# Fitting a helical minibinder to the strands of a bacterial transporter

The site on this bacterial transporter is a stretch of β-strands rich in aromatic and aliphatic side chains, with charged residues at its margins. A binder has to cover that broad, greasy surface while finding partners for the polar groups around it.

Target sequence: MLVSLVVQAQESPIQDNSFLIEEAYNQERGVVQHISVFSHLWKSEDWAYKFTQEWPFPGPARHQLSYDIEILKSGEFSGSGMGLGDLSLNYRYQLLGDGTTRVAFAPRLSLLLPTGRAKLGRGLGATAVQANLPLSVVLGERWVMHVNAGTTIAPRARNEFGDRASVTEYNLGHSFVWLAHSRFNVLLETVWEDTASVVGPDKTERSRALFLSPGIRWAHNFRSGLQIVPGLAMPVGVGSKAGERGLVIYLSFEHPYTR

Starting binder sequence: DTKDQLEALRVLKFMLESFLDFMIFLKKKYEDDDDDDDDDIEDLIAIIAFIIGAKALLKIVDKLMKKKEKELKKEKRRRR

Structure prediction before any mutation:
């Protein structure tokens, strides 16, 4: 019994992004990650596909550049079809720790470009700046906790009628990750969002959402250095979002790009 | 609505088909490698498992898409 636990403790856990919560681990030097996420919420009828590519900056592994491209359909605009969302350009700095330390902290700054049509609920209608503060803490041998706190600021956000207002949004969240096996994790994530919509010239209304999302992920590490991580989660709305249920399908490829 | 849900399923299908194609490519690469394949057996088993899983999910998606196509056809007839 104890010998098996010691052997398992020596193996590297999966260190990938959680589904709704950002983990505080930059990519290793010379390693690129490609992430695809499909999500669907049944009650609201929102769905999205997001592609992310993460690149360590050449040189020290403390700097990471990434971008997100999203296509989505807002349930509020039935029949409008899908379209491009706001493009995200991201920079994450590994301020404290890394994937080998008990504590890691890697603040992220993002620029959101207004490539999504605000008239169809696909974007903010303005350039926005976003920050997120992921903290990751190893709890004993078989648990990892991640915490996020963030904000998005869009000074000239736009609604479908062309009204503009300053929007500031907030997010808080955490995940608990059970390291059941070196290649298999069980996750429970909680996400709180405080968002705003433009409802008139210089007028906004706030909306709050709370989701609880159980999930699993599994990894295979190829001899070439390729890692493939599929994952599955089921977000469930709580409080004001009661009755909402969704599906998240996650697929990640991580591999060296230098030899 | 039904049209929107069908679009969502098409995107999911594209994602799964792209993954499946990549796994099939990897399978061929591992089968074409030379003689040192004892060390590659775990990778090949994983590739085959990924292929089986992707095909199973694509069957489910195809079923759901056919169901949504039938619903859409019914909706169009009622609007006539």
């Amino acid at each position: 019994m104890l010998v098996s636990l010691v052997v398992q403790a020596q193996e590297s856990p999966i260190q990938d992004n959680s589904f709704l919560i950002e983990e505080a681990y930059n990519q290793e030097r010379g390693v690129v990650q490609h992430i695809s996420v499909f999500s669907h919420l049944w009650k609201s009828e929102d769905w999205a596909y997001k592609f992310t590519q993460e690149w360590p900056f050449p040189g020290p592994a403390r700097h990471q550049l990434s971008y997100d491209i999203e296509i989505l359909k807002s349930g509020e605009f039935s029949g409008s079809g899908m379209g491009l969302g706001d493009l995200s350009l991201n920079y994450r700095y590994q301020l404290l720790g890394d994937g080998t330390t008990r504590v890691a902290f890697a603040p992220r700054l993002s620029l959101l470009l207004p490539t999504g049509r605000a008239k169809l609920g696909r974007g903010l209608g303005a350039t926005a700046v976003q920050a997120n503060l992921p903290l990751s803490v190893v709890l004993g041998e078989r648990w990892v906790m991640h915490v996020n706190a963030g904000t998005t600021i869009a000074p000239r956000a736009r609604n479908e009628f062309g009204d503009r207002a300053s929007v500031t949004e907030y997010n808080l969240g955490h995940s608990f990750v059970w390291l059941a096996h070196s290649r298999f994790n069980v996750l429970l994530e909680t996400v709180w969002e405080d968002t705003a919509s433009v409802v008139g010239p210089d007028k906004t209304e706030r909306s709050r959402a709370l989701f609880l999302s159980p999930g699993i992920r599994w990894a295979h590490n190829f001899r070439s250095g390729l890692q493939i991580v599929p994952g599955l989660a089921m977000p469930v709305g709580v409080g004001s979002k009661a009755g909402e249920r969704g599906l998240v399908i996650y697929l990640s490829f991580e591999h060296p790009y230098t030899r | 609505d039904t049209k929107d849900q069908l679009e969502a399923l098409r995107v999911l299908k594209f994602m799964l088909e792209s993954f499946l194609d990549f796994m099939i490519f990897l399978k061929k690469k591992y089968e074409d490698d030379d003689d040192d394949d004892d060390d590659d057996i775990e990778d090949l088993i994983a590739i085959i498992a990924f292929i089986i899983g992707a095909k199973a999910l694509l069957k489910i998606v195809d079923k759901l898409m056919k169901k949504k196509e039938k619903e859409l056809k019914k909706e169009k007839r009622r609007r006539r």

The 80-residue binder has two helices joined by an acidic loop. Each trial mutates the template, meaning the best binder so far. All structures and outcomes here are model predictions, so experiments could show something different.

## 1. D1T and E42L

Binder Asp1 hydrogen-bonds to target Ser78 and, through backbone, to target Glu45. Glu42, in helix 2, only grazes target His220. This pair of mutations is predicted to underperform the template by a wide margin.

The variant has no reliable placement on the target. Losing the polar contacts of Asp1 may matter, but the two changes cannot be separated.

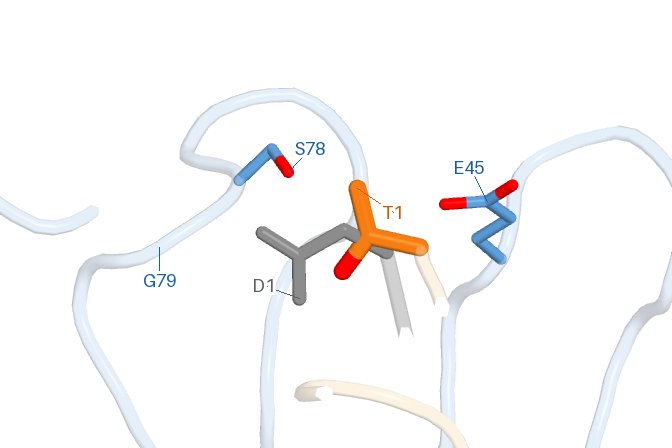
D1T near target Glu45, Ser78 and Gly79, with the old side chain in gray, the new one in orange and target residues in blue. Here and below, any dashes link polar atoms that lie close in one sampled model; the discussion ignores those that don't recur across predictions.

## 2. D1S, E7K and F19W

Alongside the Asp1 change, this trial alters binder Glu7, which touches target Gly81 and the backbone of Met82, and binder Phe19, which rests on target Ile228, Leu251 and Phe253. The variant shows much poorer predicted binding.

No dependable complex emerges. Tryptophan may be too bulky for that patch, though the charge reversal or the loss of Asp1 could also be responsible. The starting design remains the template.

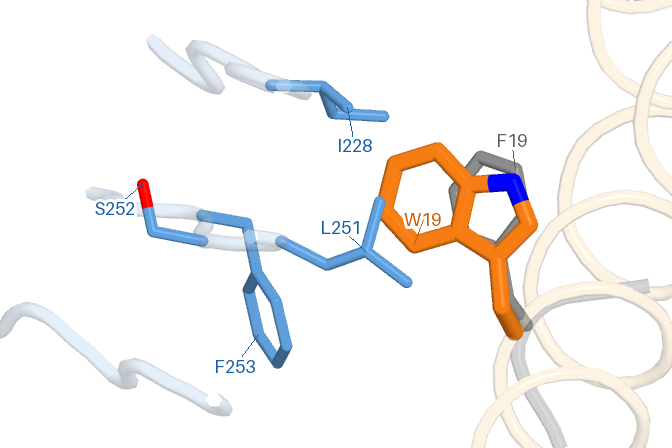
F19W beside target Ile228, Leu251 and Phe253.

## 3. D4N, E7D and D40A

Binder Asp4 forms a salt bridge with target Lys73 and backbone hydrogen bonds with target Trp47 and Gly79. Glu7 reaches target Gly81 and Met82, while Asp40 pairs with target Arg223. Modelling places this variant above the template, and all three mutations carry forward.

Asn4 gives up the salt bridge and the Gly79 bond but stays against Lys73, adding hydrogen bonds to Trp47 and the Glu45 backbone. An amide can donate as well as accept, which may suit this edge better than a carboxylate. Asp7 merely brushes Trp47. Ala40 all but releases Arg223, which now pairs with binder Asp33 and Asp35. The gain belongs to the set as a whole.

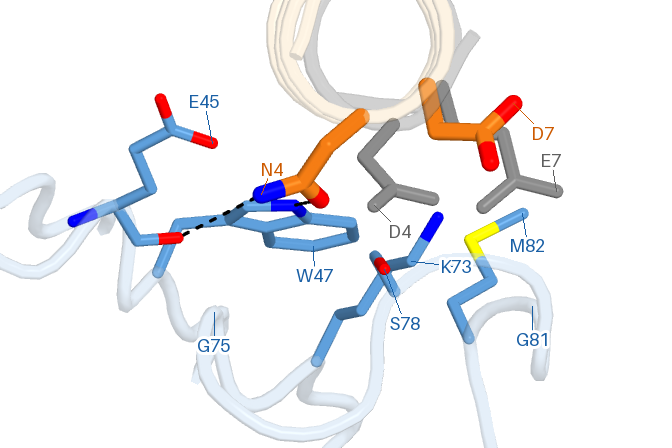
D4N and E7D near target Glu45, Trp47, Lys73 and Met82.

## 4. A8M and Y30A

Binder Ala8 sits against target Phe38 and Trp47, and Tyr30 lightly touches target Phe222 and Arg223. If you make these mutations, predicted binding goes down.

Met8 extends to target His40, while Ala30 has no lasting contact. Binder Asp43 gains a salt bridge to Arg223, but Asn4 loses its backbone bond to Trp47, and binder Met15 leaves target Ser36 and Ile249. Helix 1 may be seated less well, through either mutation.

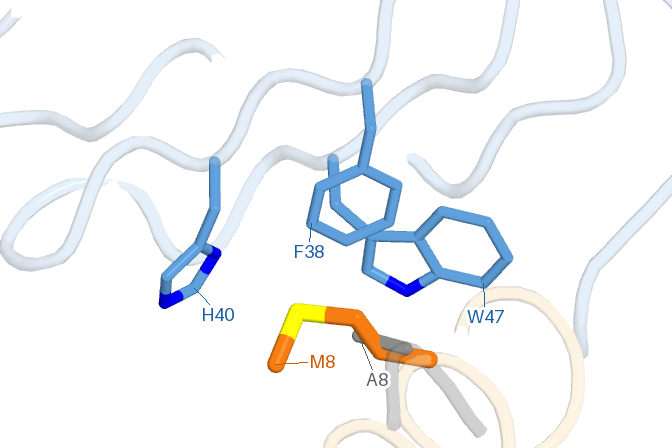
A8M with target Phe38, His40 and Trp47.

## 5. Q5E, D7V and F22M

Binder Gln5 and Asp7 skim target His40 and Trp47, respectively, while Phe22 lies on target Leu226 and Phe253. This set is expected to fall far short of the template.

Its position on the target is uncertain. Phe22 has the most substantial contacts to lose, and flexible methionine may be a poor replacement for a flat ring, although that change is not tested alone.

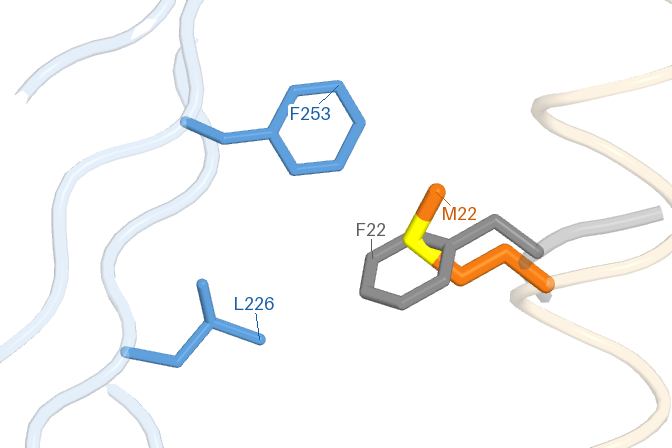
F22M beside target Leu226 and Phe253.

## 6. D7L, F19V and I47L

Binder Asp7 is at the fringe of target Trp47, Phe19 covers target Leu251 and Phe253, and Ile47 meets target Phe222. The variant shows far weaker computed binding.

No trustworthy binding arrangement is found. Valine would cover less surface than phenylalanine. Together with trial 2, this hints that position 19 is sensitive to shape, but both variants also alter position 7.

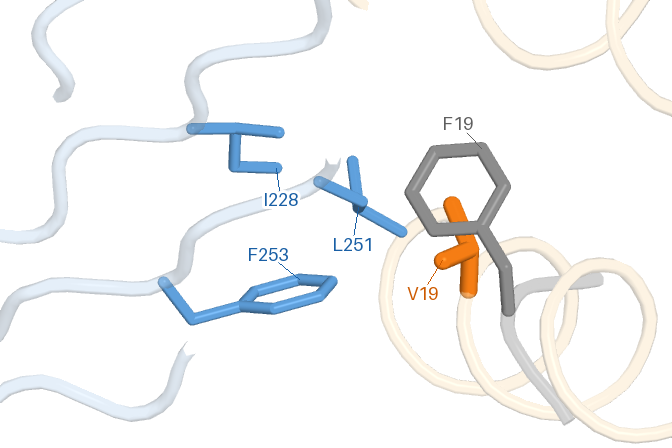
F19V beside target Ile228, Leu251 and Phe253.

## 7. D1E, Y30W and F50Q

Binder Asp1 makes a backbone bond with target Glu45, close to its like charge. Tyr30 grazes target Phe222 and Arg223, and Phe50 presses on target His220 and Ile228. The prediction puts this set far below the template.

Glu1 keeps the backbone bond, Trp30 finds no stable partner, and Gln50 only skims target Trp218 and Pro230. Backbone bonds from binder Asn4 to target Trp47 and from binder Asp43 to target Arg223 disappear. Replacing a ring with a polar amide on this largely hydrophobic patch is a plausible cause.

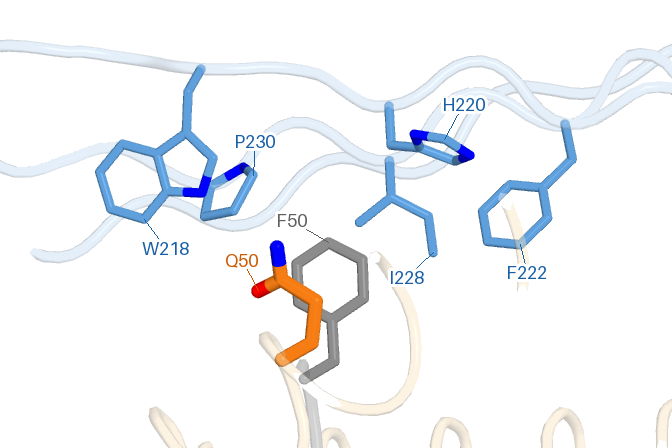
F50Q near target Trp218, His220, Ile228 and Pro230.

## 8. E17Q and L57A

Neither binder Glu17, in helix 1, nor Leu57, in helix 2, has a persistent contact with the target. If you make both mutations, predicted binding goes up, so they join the template.

The new residues also stay off the target, but binder Phe19 regains the contact with target Ile228 that it had at the start. A subtle shift in how the helices sit is possible, though direct contacts do not explain the improvement.

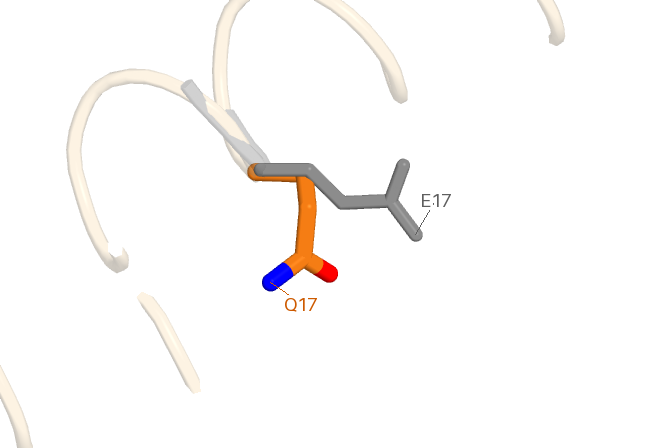
E17Q, with no target residue near enough to be drawn.

## 9. A8M and L16F

Binder Ala8 lies against target Phe38 and Trp47, whereas Leu16 makes no regular contact. This set is predicted to roughly match the template, which is retained.

Met8 adds target His40, and Phe16 reaches target Ile249. There seems to be room for larger side chains here, but the extra contact brings no evident benefit.

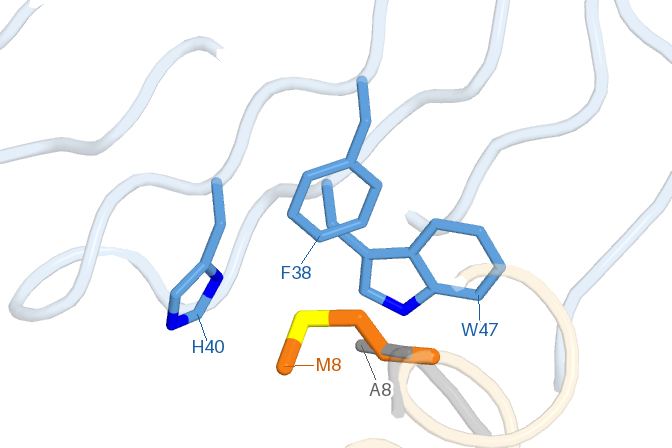
A8M next to target Phe38, His40 and Trp47.

## 10. A8M and D39E

The mutation at Ala8, over target Phe38 and Trp47, is now paired with one at binder Asp39, which leans on target Arg223. The variant shows essentially unchanged predicted binding.

Met8 again reaches target His40, and Glu39 stays against Arg223. The long, flexible arginine can probably accommodate either acid.

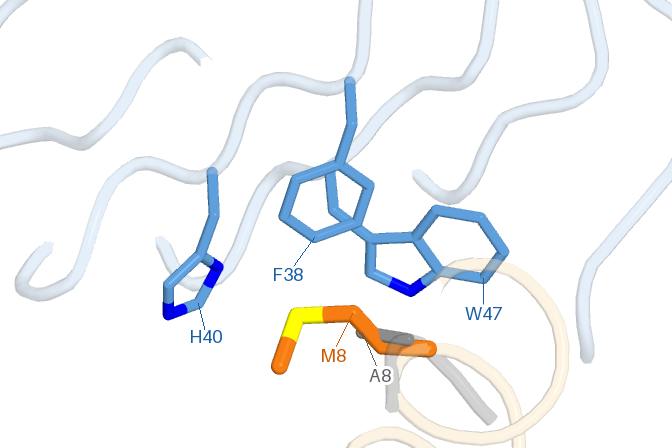
A8M facing target Phe38, His40 and Trp47.

## 11. F22I and F50V

Binder Phe22 covers target Leu226 and Phe253, and Phe50 covers target His220, Ile228 and Pro230. Modelling ranks the double mutant well below the template.

It yields no credible placement. Both replacements are hydrophobic, so greasiness alone appears insufficient. At least one of these sites probably needs the reach and flat face of a ring.

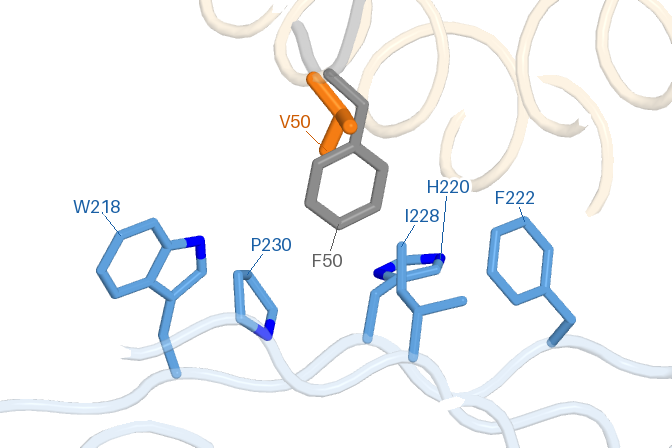
F50V near target His220, Ile228 and Pro230.

## 12. I47V and F50S

Binder Ile47 rests on target Phe222, beside the patch of His220, Ile228 and Pro230 under binder Phe50. If you make these mutations, computed binding goes down.

Val47 still meets Phe222, but Ser50 has no lasting contact, and binder Phe19 slips off Ile228. The Phe50 ring may both cover the target and support neighbouring packing. The drop is smaller than with glutamine or valine here, but those variants carry different accompanying mutations.

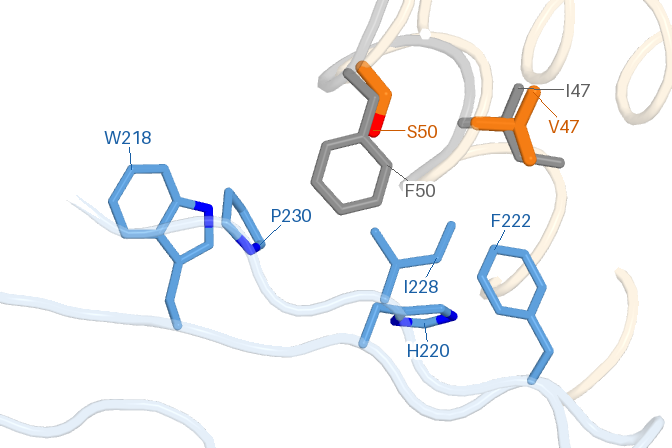
F50S and I47V near target His220, Phe222, Ile228 and Pro230.

## 13. F25Y, E42D and R79A

Binder Phe25 and Arg79 make no sustained target contact, and Glu42 just reaches target His220. The set is expected to perform about as well as the template.

Asp42 keeps that faint contact, while Tyr25 and Ala79 stay clear. These peripheral changes seem to leave the interface undisturbed.

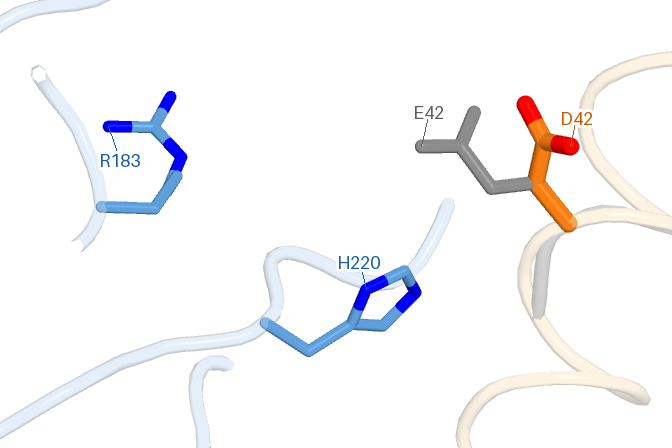
E42D near target Arg183 and His220.

## 14. A8M and D37S

Binder Ala8 contacts target Phe38 and Trp47, and Asp37, in the loop, forms a salt bridge with target Arg223. The variant shows about the same predicted binding as the template.

Met8 picks up target His40, and Ser37 only brushes the arginine. The lost bridge appears dispensable, probably because other binder aspartates lie close by.

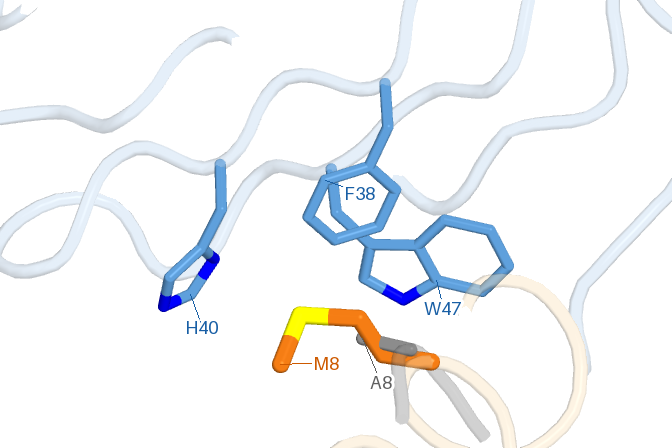
A8M alongside target Phe38, His40 and Trp47.

## 15. L12A, A40I and I47L

Binder Leu12 spans target Phe38 and Ile249, Ala40 grazes target Arg223, and Ile47 meets target Phe222. The prediction places this variant far below the template.

Ile40 and Leu47 keep their predecessors' contacts, but Ala12 no longer reaches Ile249. Binder Val11 and Met15 move onto Phe38 as Ala8 leaves it, and Met15 also meets target Tyr250. Binder Asp35 loses its bridge to Arg223. This suggests that helix 1 shifts without the bulk of Leu12, although I47L, also present in trial 6, may contribute.

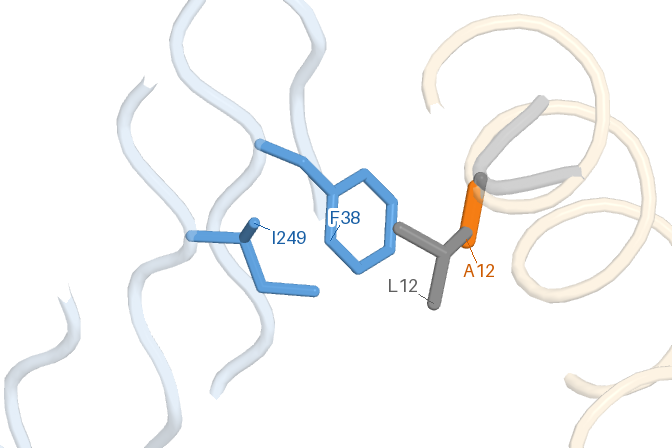
L12A beside target Phe38 and Ile249.

## 16. I52A and R79A

Binder Ile52 and Arg79 both belong to helix 2, and neither engages the target. If you replace both with alanine, predicted binding stays about where it was.

The alanines make no stable contacts either, consistent with these positions lying outside the interface.

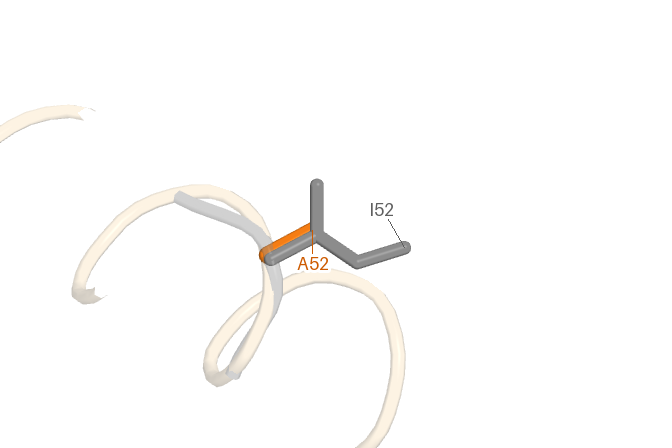
I52A, with no target residue within drawing range.

## 17. A8M, M23L and Y30E

Binder Ala8 sits on target Phe38 and Trp47, Met23 on target Ile228, and Tyr30 at the edge of target Phe222 and Arg223. This set is predicted to come out about level with the template.

Met8 adds target His40, while Leu23 only skims Ile228. Binder Glu30 and Asp43 form salt bridges with Arg223 as Asp37 lets go, an apparently even exchange. With A8M repeatedly tolerated, Y30A becomes the likelier cause of the drop in trial 4, though that trial used an earlier template.

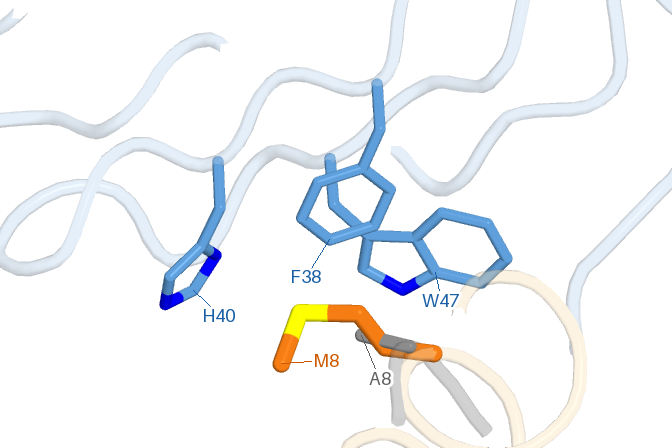
A8M by target Phe38, His40 and Trp47.

## 18. N4K and V11I

Binder Asn4 hydrogen-bonds to target Trp47 and the Glu45 backbone while resting on Lys73. Binder Val11 fits among target Trp47, Tyr49 and Met82. The variant shows much worse modelled binding.

No convincing complex is obtained. Lysine would remove the amide and put a positive charge beside Lys73, while isoleucine could crowd a snug site. Either might account for the result.

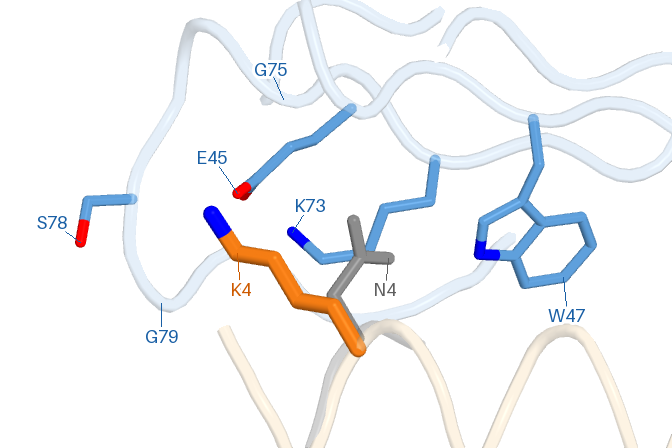
N4K near target Glu45, Trp47 and Lys73.

## The resulting design

The best design is the template from trial 8, carrying D4N, E7D, E17Q, D40A and L57A. It is predicted to bind far better than the starting design, with a confidently modelled interface.

Final binder sequence: DTKNQLDALRVLKFMLQSFLDFMIFLKKKYEDDDDDDDDAIEDLIAIIAFIIGAKAALKIVDKLMKKKEKELKKEKRRRR

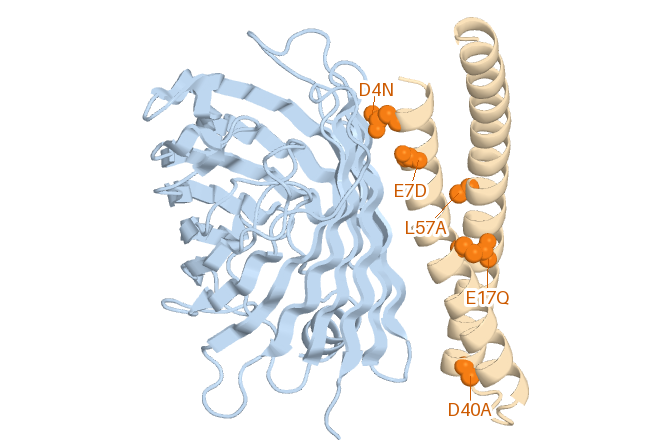
The final complex, with the target in pale blue, the binder in pale orange and side chains that differ from the start as orange spheres.

## What this target wants from a binder

The predictions favor a continuous hydrophobic face on helix 1. Binder Ala8, Val11, Leu12 and Met15 cover target Phe38, Trp47, Tyr49 and Ile249, and position 8 accepts alanine or methionine. Farther along, binder Phe19, Phe22 and Phe50 lay rings across the patch around target Leu226, Ile228, Pro230 and Phe253, supported by binder Ile47 on target Phe222.

At the margins, the favored design keeps Asp1 and uses the neutral amide of Asn4 beside target Glu45, Trp47 and Lys73. Binder Asp43 hydrogen-bonds to target His220 and the Arg223 backbone. Nearby acids pair with the Arg223 side chain, and which ones do so appears flexible.

The predictions argue against replacing the three interface phenylalanines, shrinking Leu12, or combining lysine at position 4 with a larger residue at 11. Since every trial changes several residues, these preferences are inferred from sets of mutations. Extra contacts at the rim offer little by themselves, and keeping the central packing intact appears to matter most.